Mutating a minibinder against a bacterial phosphohistidine phosphatase

The starting design was a 75-residue minibinder that set its four beta strands against a bacterial phosphohistidine phosphatase, at a site made mostly of loops. All structures and binding effects described here were predicted by computation, and none was measured in a laboratory.

Target sequence: MDLILWRHAEAQVLSSSGKGGADDDLQRALTAKGERQAARVAHWLNRHLADSTRILVSPAVRAQQTAEALGRPFKTVAALAPGGTVQGLLEVARWPRGVEPVLVVGHQPTLGQVAAELLAGVDQSWAVKKAAVWWLRHRERDGAAQVTLQAVVSADFA

Starting binder: DEPITIRFKYKNINVIGYLDLEKEEDGKYDAEVLFSDAKTGEVLVAPELIFDTKEEMYEYFDESEKRAKEIIDKQ

Here is the predicted structure of the unmutated complex.
């Protein structure tokens, strides 16, 4: 089973403190640079994603806009919102026993924590850059589970 | 430039605090701050702001931790 982790691209910042509640954070849109980042990475993803890939996206506007660069249908999943847990992500992805590849568009620190747990079995927060993709694969070999890193792609290298 | 993650327990809530910073082309610092309940995913503090210096940003992160605790105190 493949799990593809995609951090949303660069988003507009809050310019005035004191009015930035949780709802205002969810409404932050991509910057022009963020739109270019999403487009570059989406071009790479569209060359490599299987047609059967389930695409699950955070309700945050910045994640929605990042995923829209693919031009593919996707599902909005509340468990992937900012602050979402590692277990919440793995459950909605049906990791590791799902049949279809899954692309998750989400947030730090959750994406980096998923990568650390799956690849190294550690409770750490690994750095995942804005718009970057971390492509993971689960397989069983000789009765043991194995998770491997297939690719890491940033907007700069896409 | 490495992101900072802190974990602490406050009034039986496991809190995760996260700071990711990036220096912009104009020399300012874009900082994403998140404090949340590590078990439920409930967001306590979630700003992304621009700062002139790293020192101002670290001060804001410390203030955000305090604000997260104040929000828990009101629950």
């Amino acid at each position: 089973m493949d799990l593809i982790l995609w951090r949303h691209a660069e988003a507009q910042v809050l310019s005035s403190s004191g009015k930035g509640g949780a709802d205002d954070d969810l409404q932050r849109a991509l910057t022009a640079k963020g739109e270019r980042q999403a487009a570059r990475v989406a071009h790479w993803l569209n060359r490599h994603l299987a047609d059967s890939t389930r695409i699950l996206v955070s309700p945050a506007v910045r994640a929605q806009q990042t995923a829209e660069a693919l031009g593919r249908p996707f599902k909005t999943v509340a468990a992937l919102a900012p602050g979402g847990t590692v277990q919440g992500l793995l459950e909605v992805a049906r990791w590791p026993r799902g049949v279809e590849p899954v692309l998750v568009v989400g947030h730090q620190p959750t994406l980096g924590q998923v990568a650390a747990e799956l690849l190294a079995g550690v409770d750490q927060s690994w750095a995942v850059k804005k718009a970057a993709v971390w492509w993971l694969r689960h397989r069983e070999r000789d009765g043991a589970a194995q998770v491997t890193l297939q690719a890491v792609v940033s907007a700069d290298f896409a | 430039d490495e992101p900072i993650t802190i974990r602490f327990k406050y009034k039986n809530i496991n809190v995760i605090g996260y700071l990711d910073l990036e220096k912009e082309e104009d020399g300012k610092y874009d900082a994403e701050v998140l404090f949340s309940d590590a078990k439920t995913g409930e967001v306590l503090v979630a700003p992304e702001l621009i700062f002139d210096t790293k020192e101002e940003m670290y001060e804001y992160f410390d203030e955000s931790e305090k604000r997260a605790k104040e929000i828990i105190d009101k629950q």

On the binder's first strand, P3 lay against target A127, T5 hydrogen-bonded to target S125, and R7 paired with target D123. On the second, Y18 rested on target Q108 and P109. Binder D20 and E32 formed salt bridges with the target's own R7, and binder D30 with target K130, while binder E24 and D30 sat near the like charge of target E10. On the fourth strand, E48 made a backbone hydrogen bond with target L14 and salt bridges with target R28 and K130. Its neighbours A46, L49 and I50 touched target D25, L14 and V13, respectively.

Each mutant was built on the current lead, initially the starting design, and compared with it. Mutations always refer to the binder.

In the Y18F mutant, predicted recognition of the target was about equal to that of the current lead. Phenylalanine is tyrosine without the hydroxyl, and its ring still covered target Q108 and P109, so the hydroxyl probably contributed little. Binder D30 also ceased to lie near target E10, with no evident benefit. Tyrosine was retained.

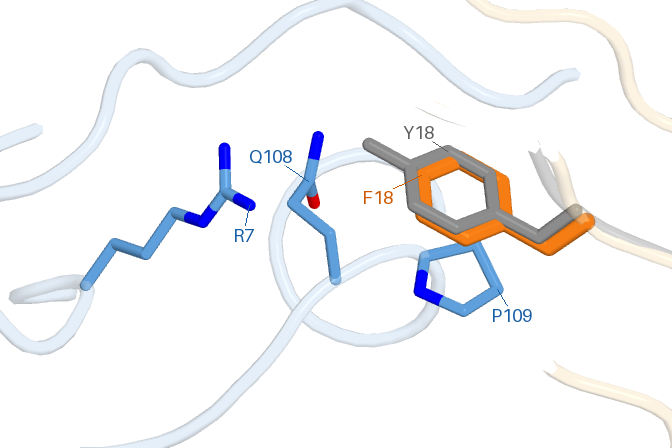
Y18F beside target R7, Q108 and P109, with the old side chain in gray, the new one in orange and target residues in blue. Here and below, any dashes link polar atoms that lie close in one sampled model; only those that persist from model to model count as bonds in the text.

I50V seemed to diminish predicted affinity. Valine still touched target V13 from the fourth strand, but it is one carbon smaller than isoleucine and probably buried less of that nonpolar surface. The mutation was dropped.

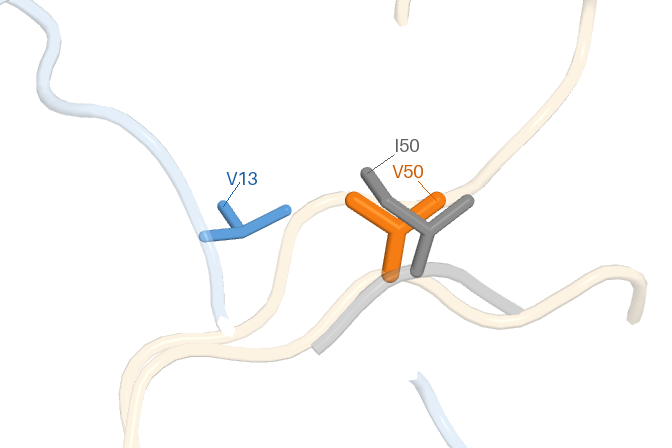
I50V beside target V13.

The next mutation modelled was I50L, and it appeared to leave binding unaffected. Leucine met target V13 as isoleucine had. The two have the same size and different branching, which, taken with the valine result, suggested that bulk mattered here more than exact shape. The lead kept I50.

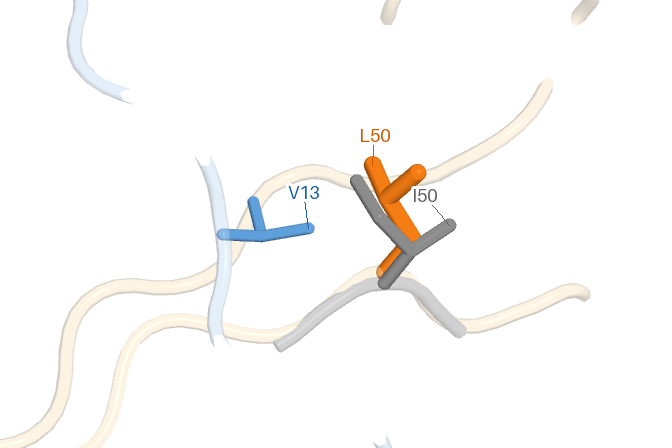
I50L beside target V13.

In the S36V mutant, predicted recognition was far poorer than in the current lead. Serine, on the third strand, had only grazed target G83. With valine, the binder could not be placed on the target with confidence, so there were no new contacts to interpret. A branched, nonpolar group may have been a poor neighbour for the target's backbone there. Serine stayed.

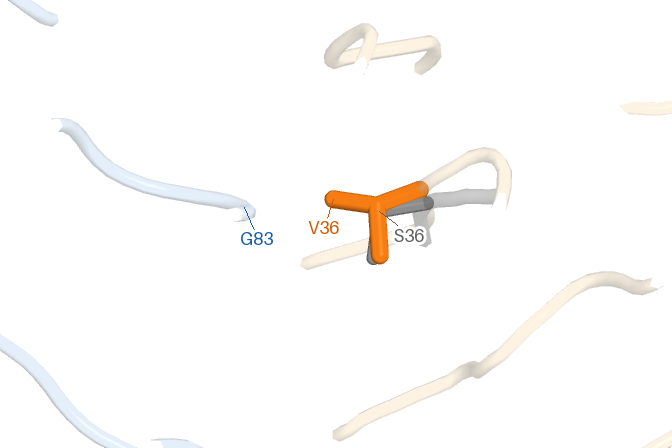
S36V beside target G83.

Y18M seemed to weaken computed affinity. Methionine reached the same target residues, Q108 and P109, so the partners alone did not explain the loss. Since phenylalanine had been tolerated, a likely reading was that a flat, rigid ring suited this surface better than a flexible chain, as is common against proline. The mutant was set aside.

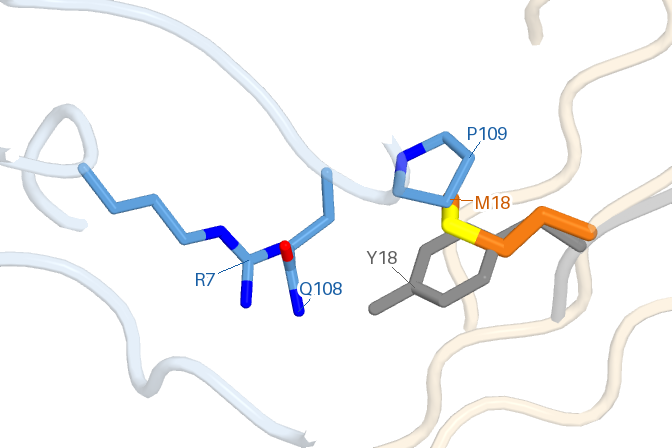
Y18M with target R7, Q108 and P109.

When I16Q was modelled, it appeared to enhance binding to the target. Isoleucine, on the second strand, had made only glancing contact with target P109 and Q113, whereas glutamine formed a hydrogen bond with Q113. An amide can both donate and accept hydrogen bonds, which makes it a natural partner for another amide and probably accounted for the gain. Binder D30 also lost its proximity to target E10, although that had brought no advantage in Y18F. The I16Q mutant became the current lead.

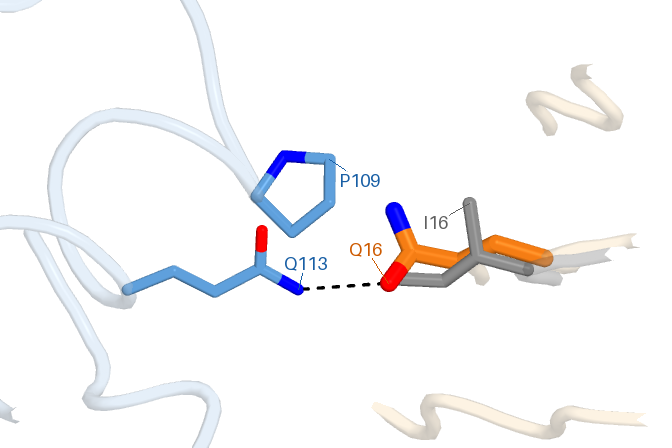
I16Q with target P109 and Q113.

In the T5V mutant, predicted recognition roughly matched that of the new lead. Valine has nearly the shape of threonine, with a methyl in place of the hydroxyl. It gave up the hydrogen bond to target S125 but still lay against that residue. The bond was apparently worth little, as can happen when water serves the partners equally well. T5 was kept.

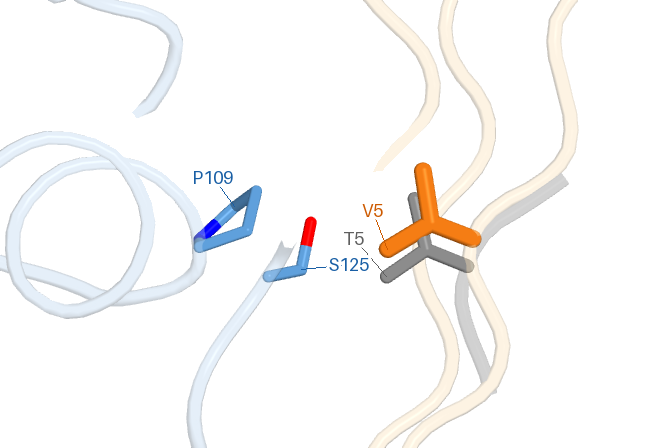
T5V with target P109 and S125.

E48W seemed to diminish predicted affinity severely. Glutamate had touched target V13, bonded backbone to backbone with target L14, and paired with target R28 and K130. Tryptophan spread across target H8, A11, V13, R28 and K130, but the salt bridges and the backbone bond were gone, and binder L49 came away from target L14. A new salt bridge from binder E22 to target K130 did not make up for this. The large ring probably displaced the fourth strand as well as removing a useful charge, a reminder that touching more of a target need not mean fitting it better. The mutation was rejected.

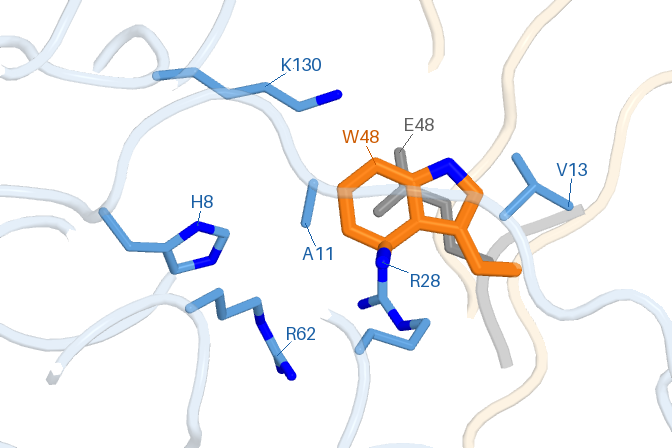
E48W among target H8, A11, V13, R28, R62 and K130.

Modelling P3Q indicated stronger binding to the target. Proline had simply rested on target A127. Glutamine preserved that contact and added hydrogen bonds to target Q108 and to the backbone of target V128. Proline's side chain offers no polar group, so the longer amide plausibly helped by tying the first strand to two separate stretches of the target. P3Q joined I16Q in the current lead.

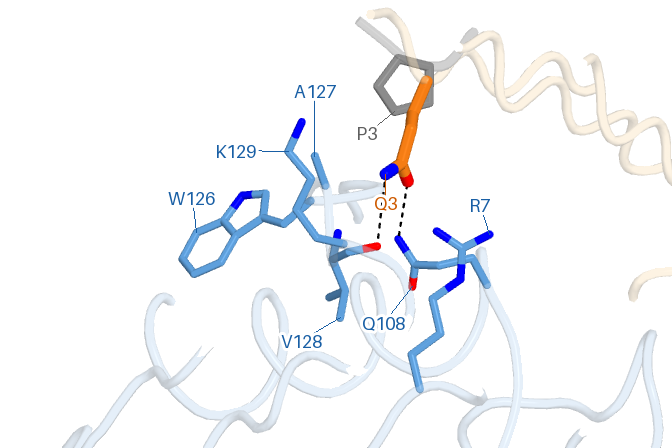
P3Q with target R7, Q108, W126, A127, V128 and K129.

In the P47G mutant, predicted recognition was improved over the current lead. Proline, on the fourth strand, had leaned on target G20, while glycine only brushed target L14 and D25. Elsewhere, binder L34 gained contact with target P82, and binder E48 stopped packing against target R28 while keeping the salt bridge. The contacts at position 47 did not explain the gain. Freeing the backbone from proline's ring may have let the strands settle more favorably. P47G was carried forward with P3Q and I16Q.

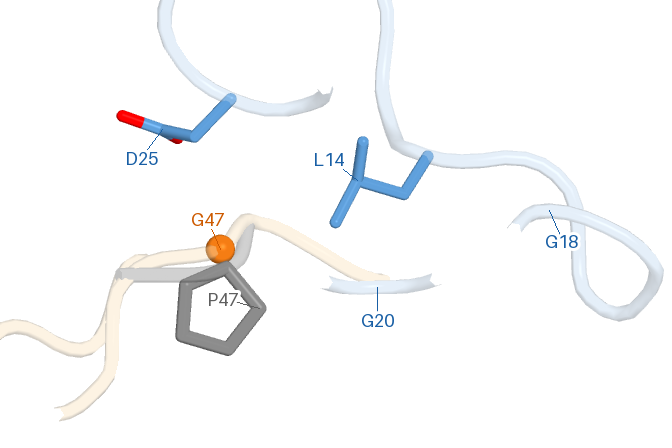
P47G with target L14, G18, G20 and D25.

S36N seemed to leave predicted affinity intact. Where serine had scarcely reached target G83, asparagine lay against it and hydrogen-bonded to its backbone. Binder L34 meanwhile lost its contact with target P82, and the two changes may have offset each other. A somewhat larger polar residue was evidently acceptable, but the lead kept serine.

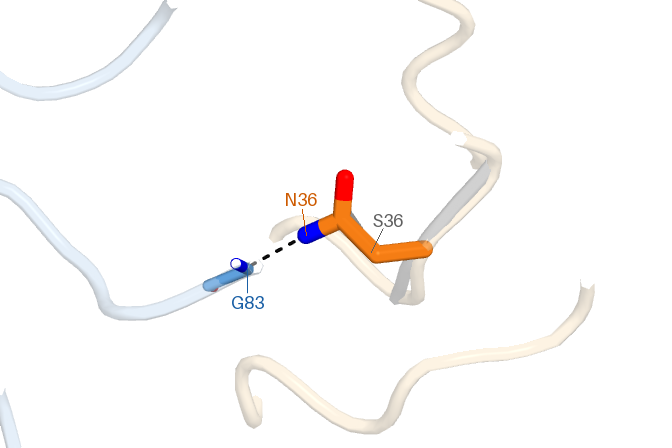
S36N beside target G83.

The mutation modelled next was D37N, which appeared to leave binding unchanged. Neither aspartate nor asparagine made a lasting contact with the target from this third-strand position, so removing the charge presumably had little to act on. It was not adopted.

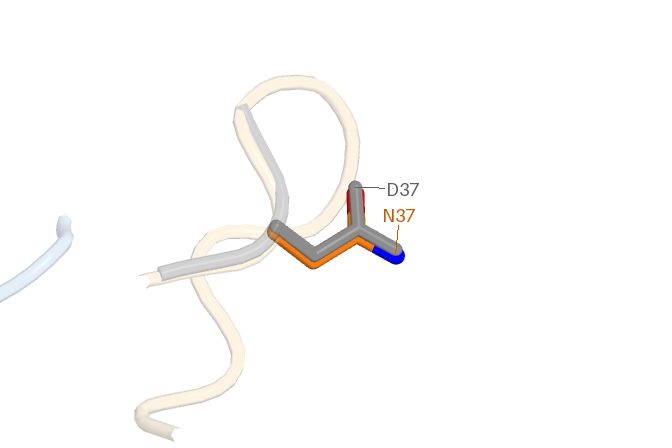
D37N, with no target residue close enough to be drawn.

In the A38Q mutant, computed recognition was level with that of the current lead. Alanine sat in a binder loop at the fringe of target T85, and the longer glutamine engaged it no more closely. The salt bridge between binder D30 and target K130 disappeared without an evident penalty, suggesting that it was dispensable. A38 remained.

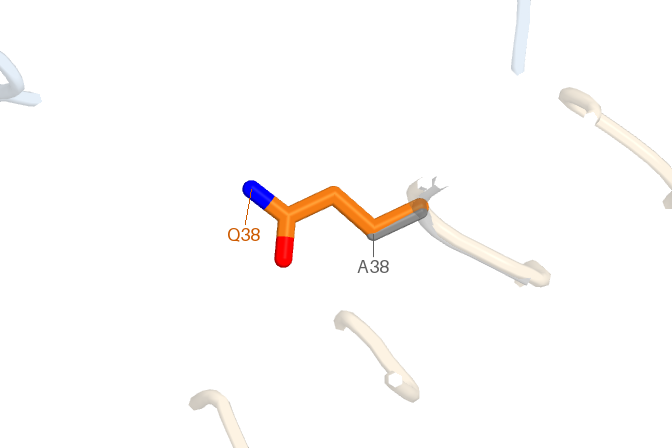
A38Q, with no target residue near enough to be shown.

E32K seemed to reduce predicted affinity greatly. In the current lead, this third-strand glutamate formed salt bridges with target R7, R28 and R62. Lysine put a positive charge beside those same arginines, replacing attraction with repulsion. Binder D30 also lost its bridge to target K130, but that loss had been tolerated in A38Q, leaving the charge reversal as the likely cause. The mutant was discarded.

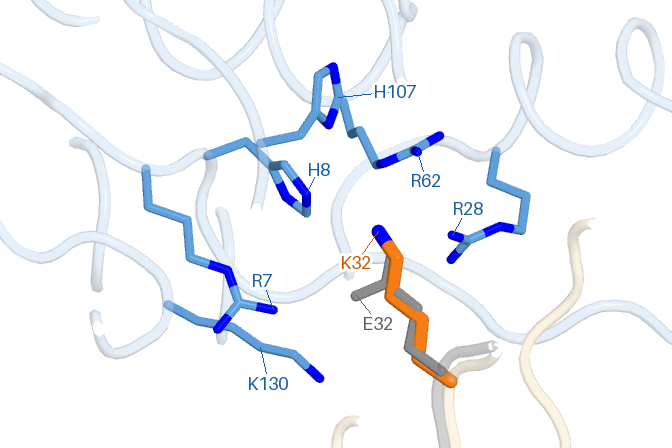
E32K among target R7, H8, R28, R62, H107 and K130.

When E42K was modelled, binding appeared unaffected. This was the same chemical swap as E32K, but in a binder loop where neither residue held a steady contact with the target. The cost of reversing a charge thus seemed to depend on its immediate neighbours. Binder E24 no longer lay close to target E10, with no apparent reward, and the lead was left as it was.

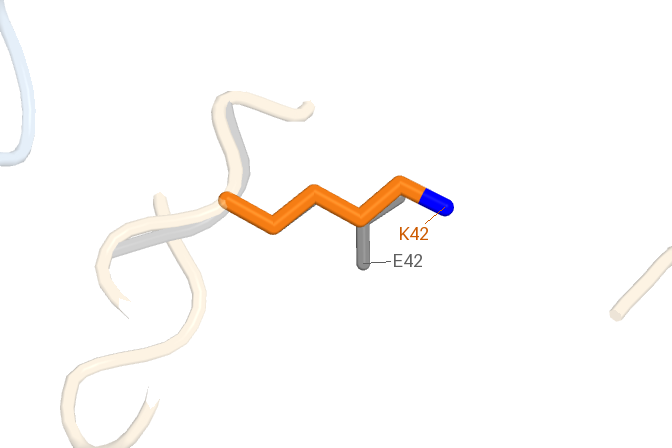
E42K, with no target residue close enough to be drawn.

In the K39Q mutant, predicted recognition was much the same as in the current lead. Lysine and glutamine both just skimmed target T85 from the binder loop, and the lysine had no salt bridge with the target to lose. K39 was retained.

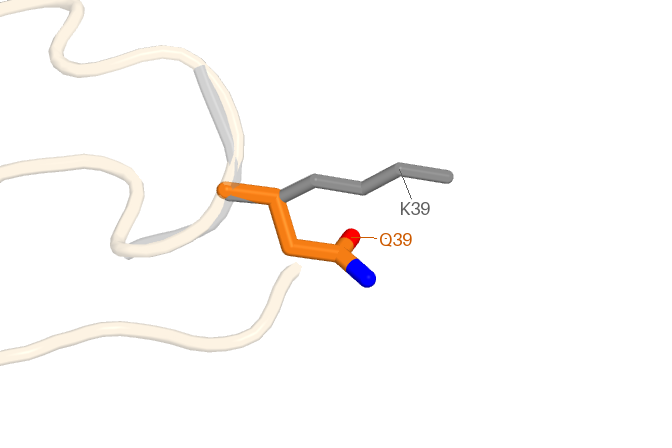
K39Q, with no target residue near enough to be shown.

S36L seemed to diminish computed affinity sharply. Leucine pressed against target G83, which serine had only grazed, and binder L34 lost its contact with target P82. Asparagine, of similar size, had lost that same contact without a penalty, so neither bulk nor L34 was a sufficient explanation. Valine and leucine are both nonpolar, and they may have shielded the target's backbone from water without offering it a hydrogen bond. The mutation was not kept.

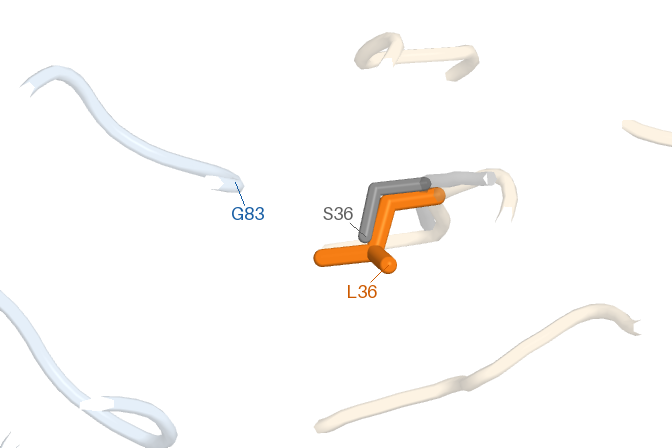
S36L beside target G83.

The best design overall carried P3Q, I16Q and P47G. It was predicted to bind far better than the starting design, and its interface was modelled with confidence.

Final binder: DEQITIRFKYKNINVQGYLDLEKEEDGKYDAEVLFSDAKTGEVLVAGELIFDTKEEMYEYFDESEKRAKEIIDKQ

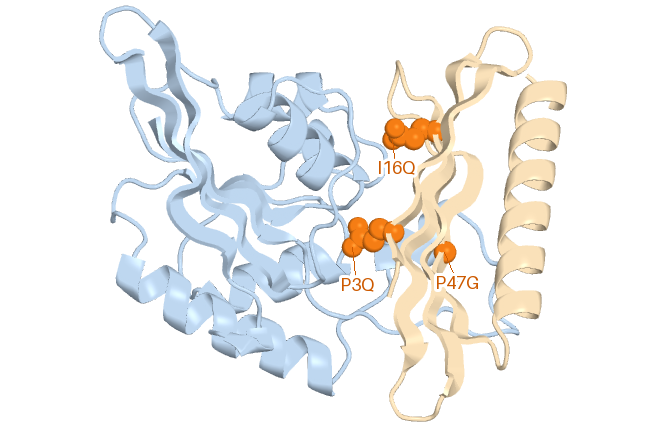
The whole final complex, with the target in pale blue, the binder in pale orange and the side chains that differ from the start as orange spheres.

Against this target, the predictions favored acidic side chains at binder positions 32 and 48, facing the basic patch of target R7, R28, R62 and K130, with the backbone of position 48 bonded to target L14. Around that core, they favored glutamine at position 3 for target Q108 and V128, glutamine at 16 for target Q113, an aromatic ring at 18 for target Q108 and P109, and isoleucine or leucine at 50 for target V13. Glycine was preferred to proline at 47, and position 36 suited a compact polar residue such as serine or asparagine. The substitutions tried at 5, 37, 38, 39 and 42 mattered little. The predictions argued against trading the ring at 18 for a flexible chain or shortening residue 50, and most strongly against a positive charge at 32, a bulky neutral residue at 48, or a branched nonpolar side chain at 36.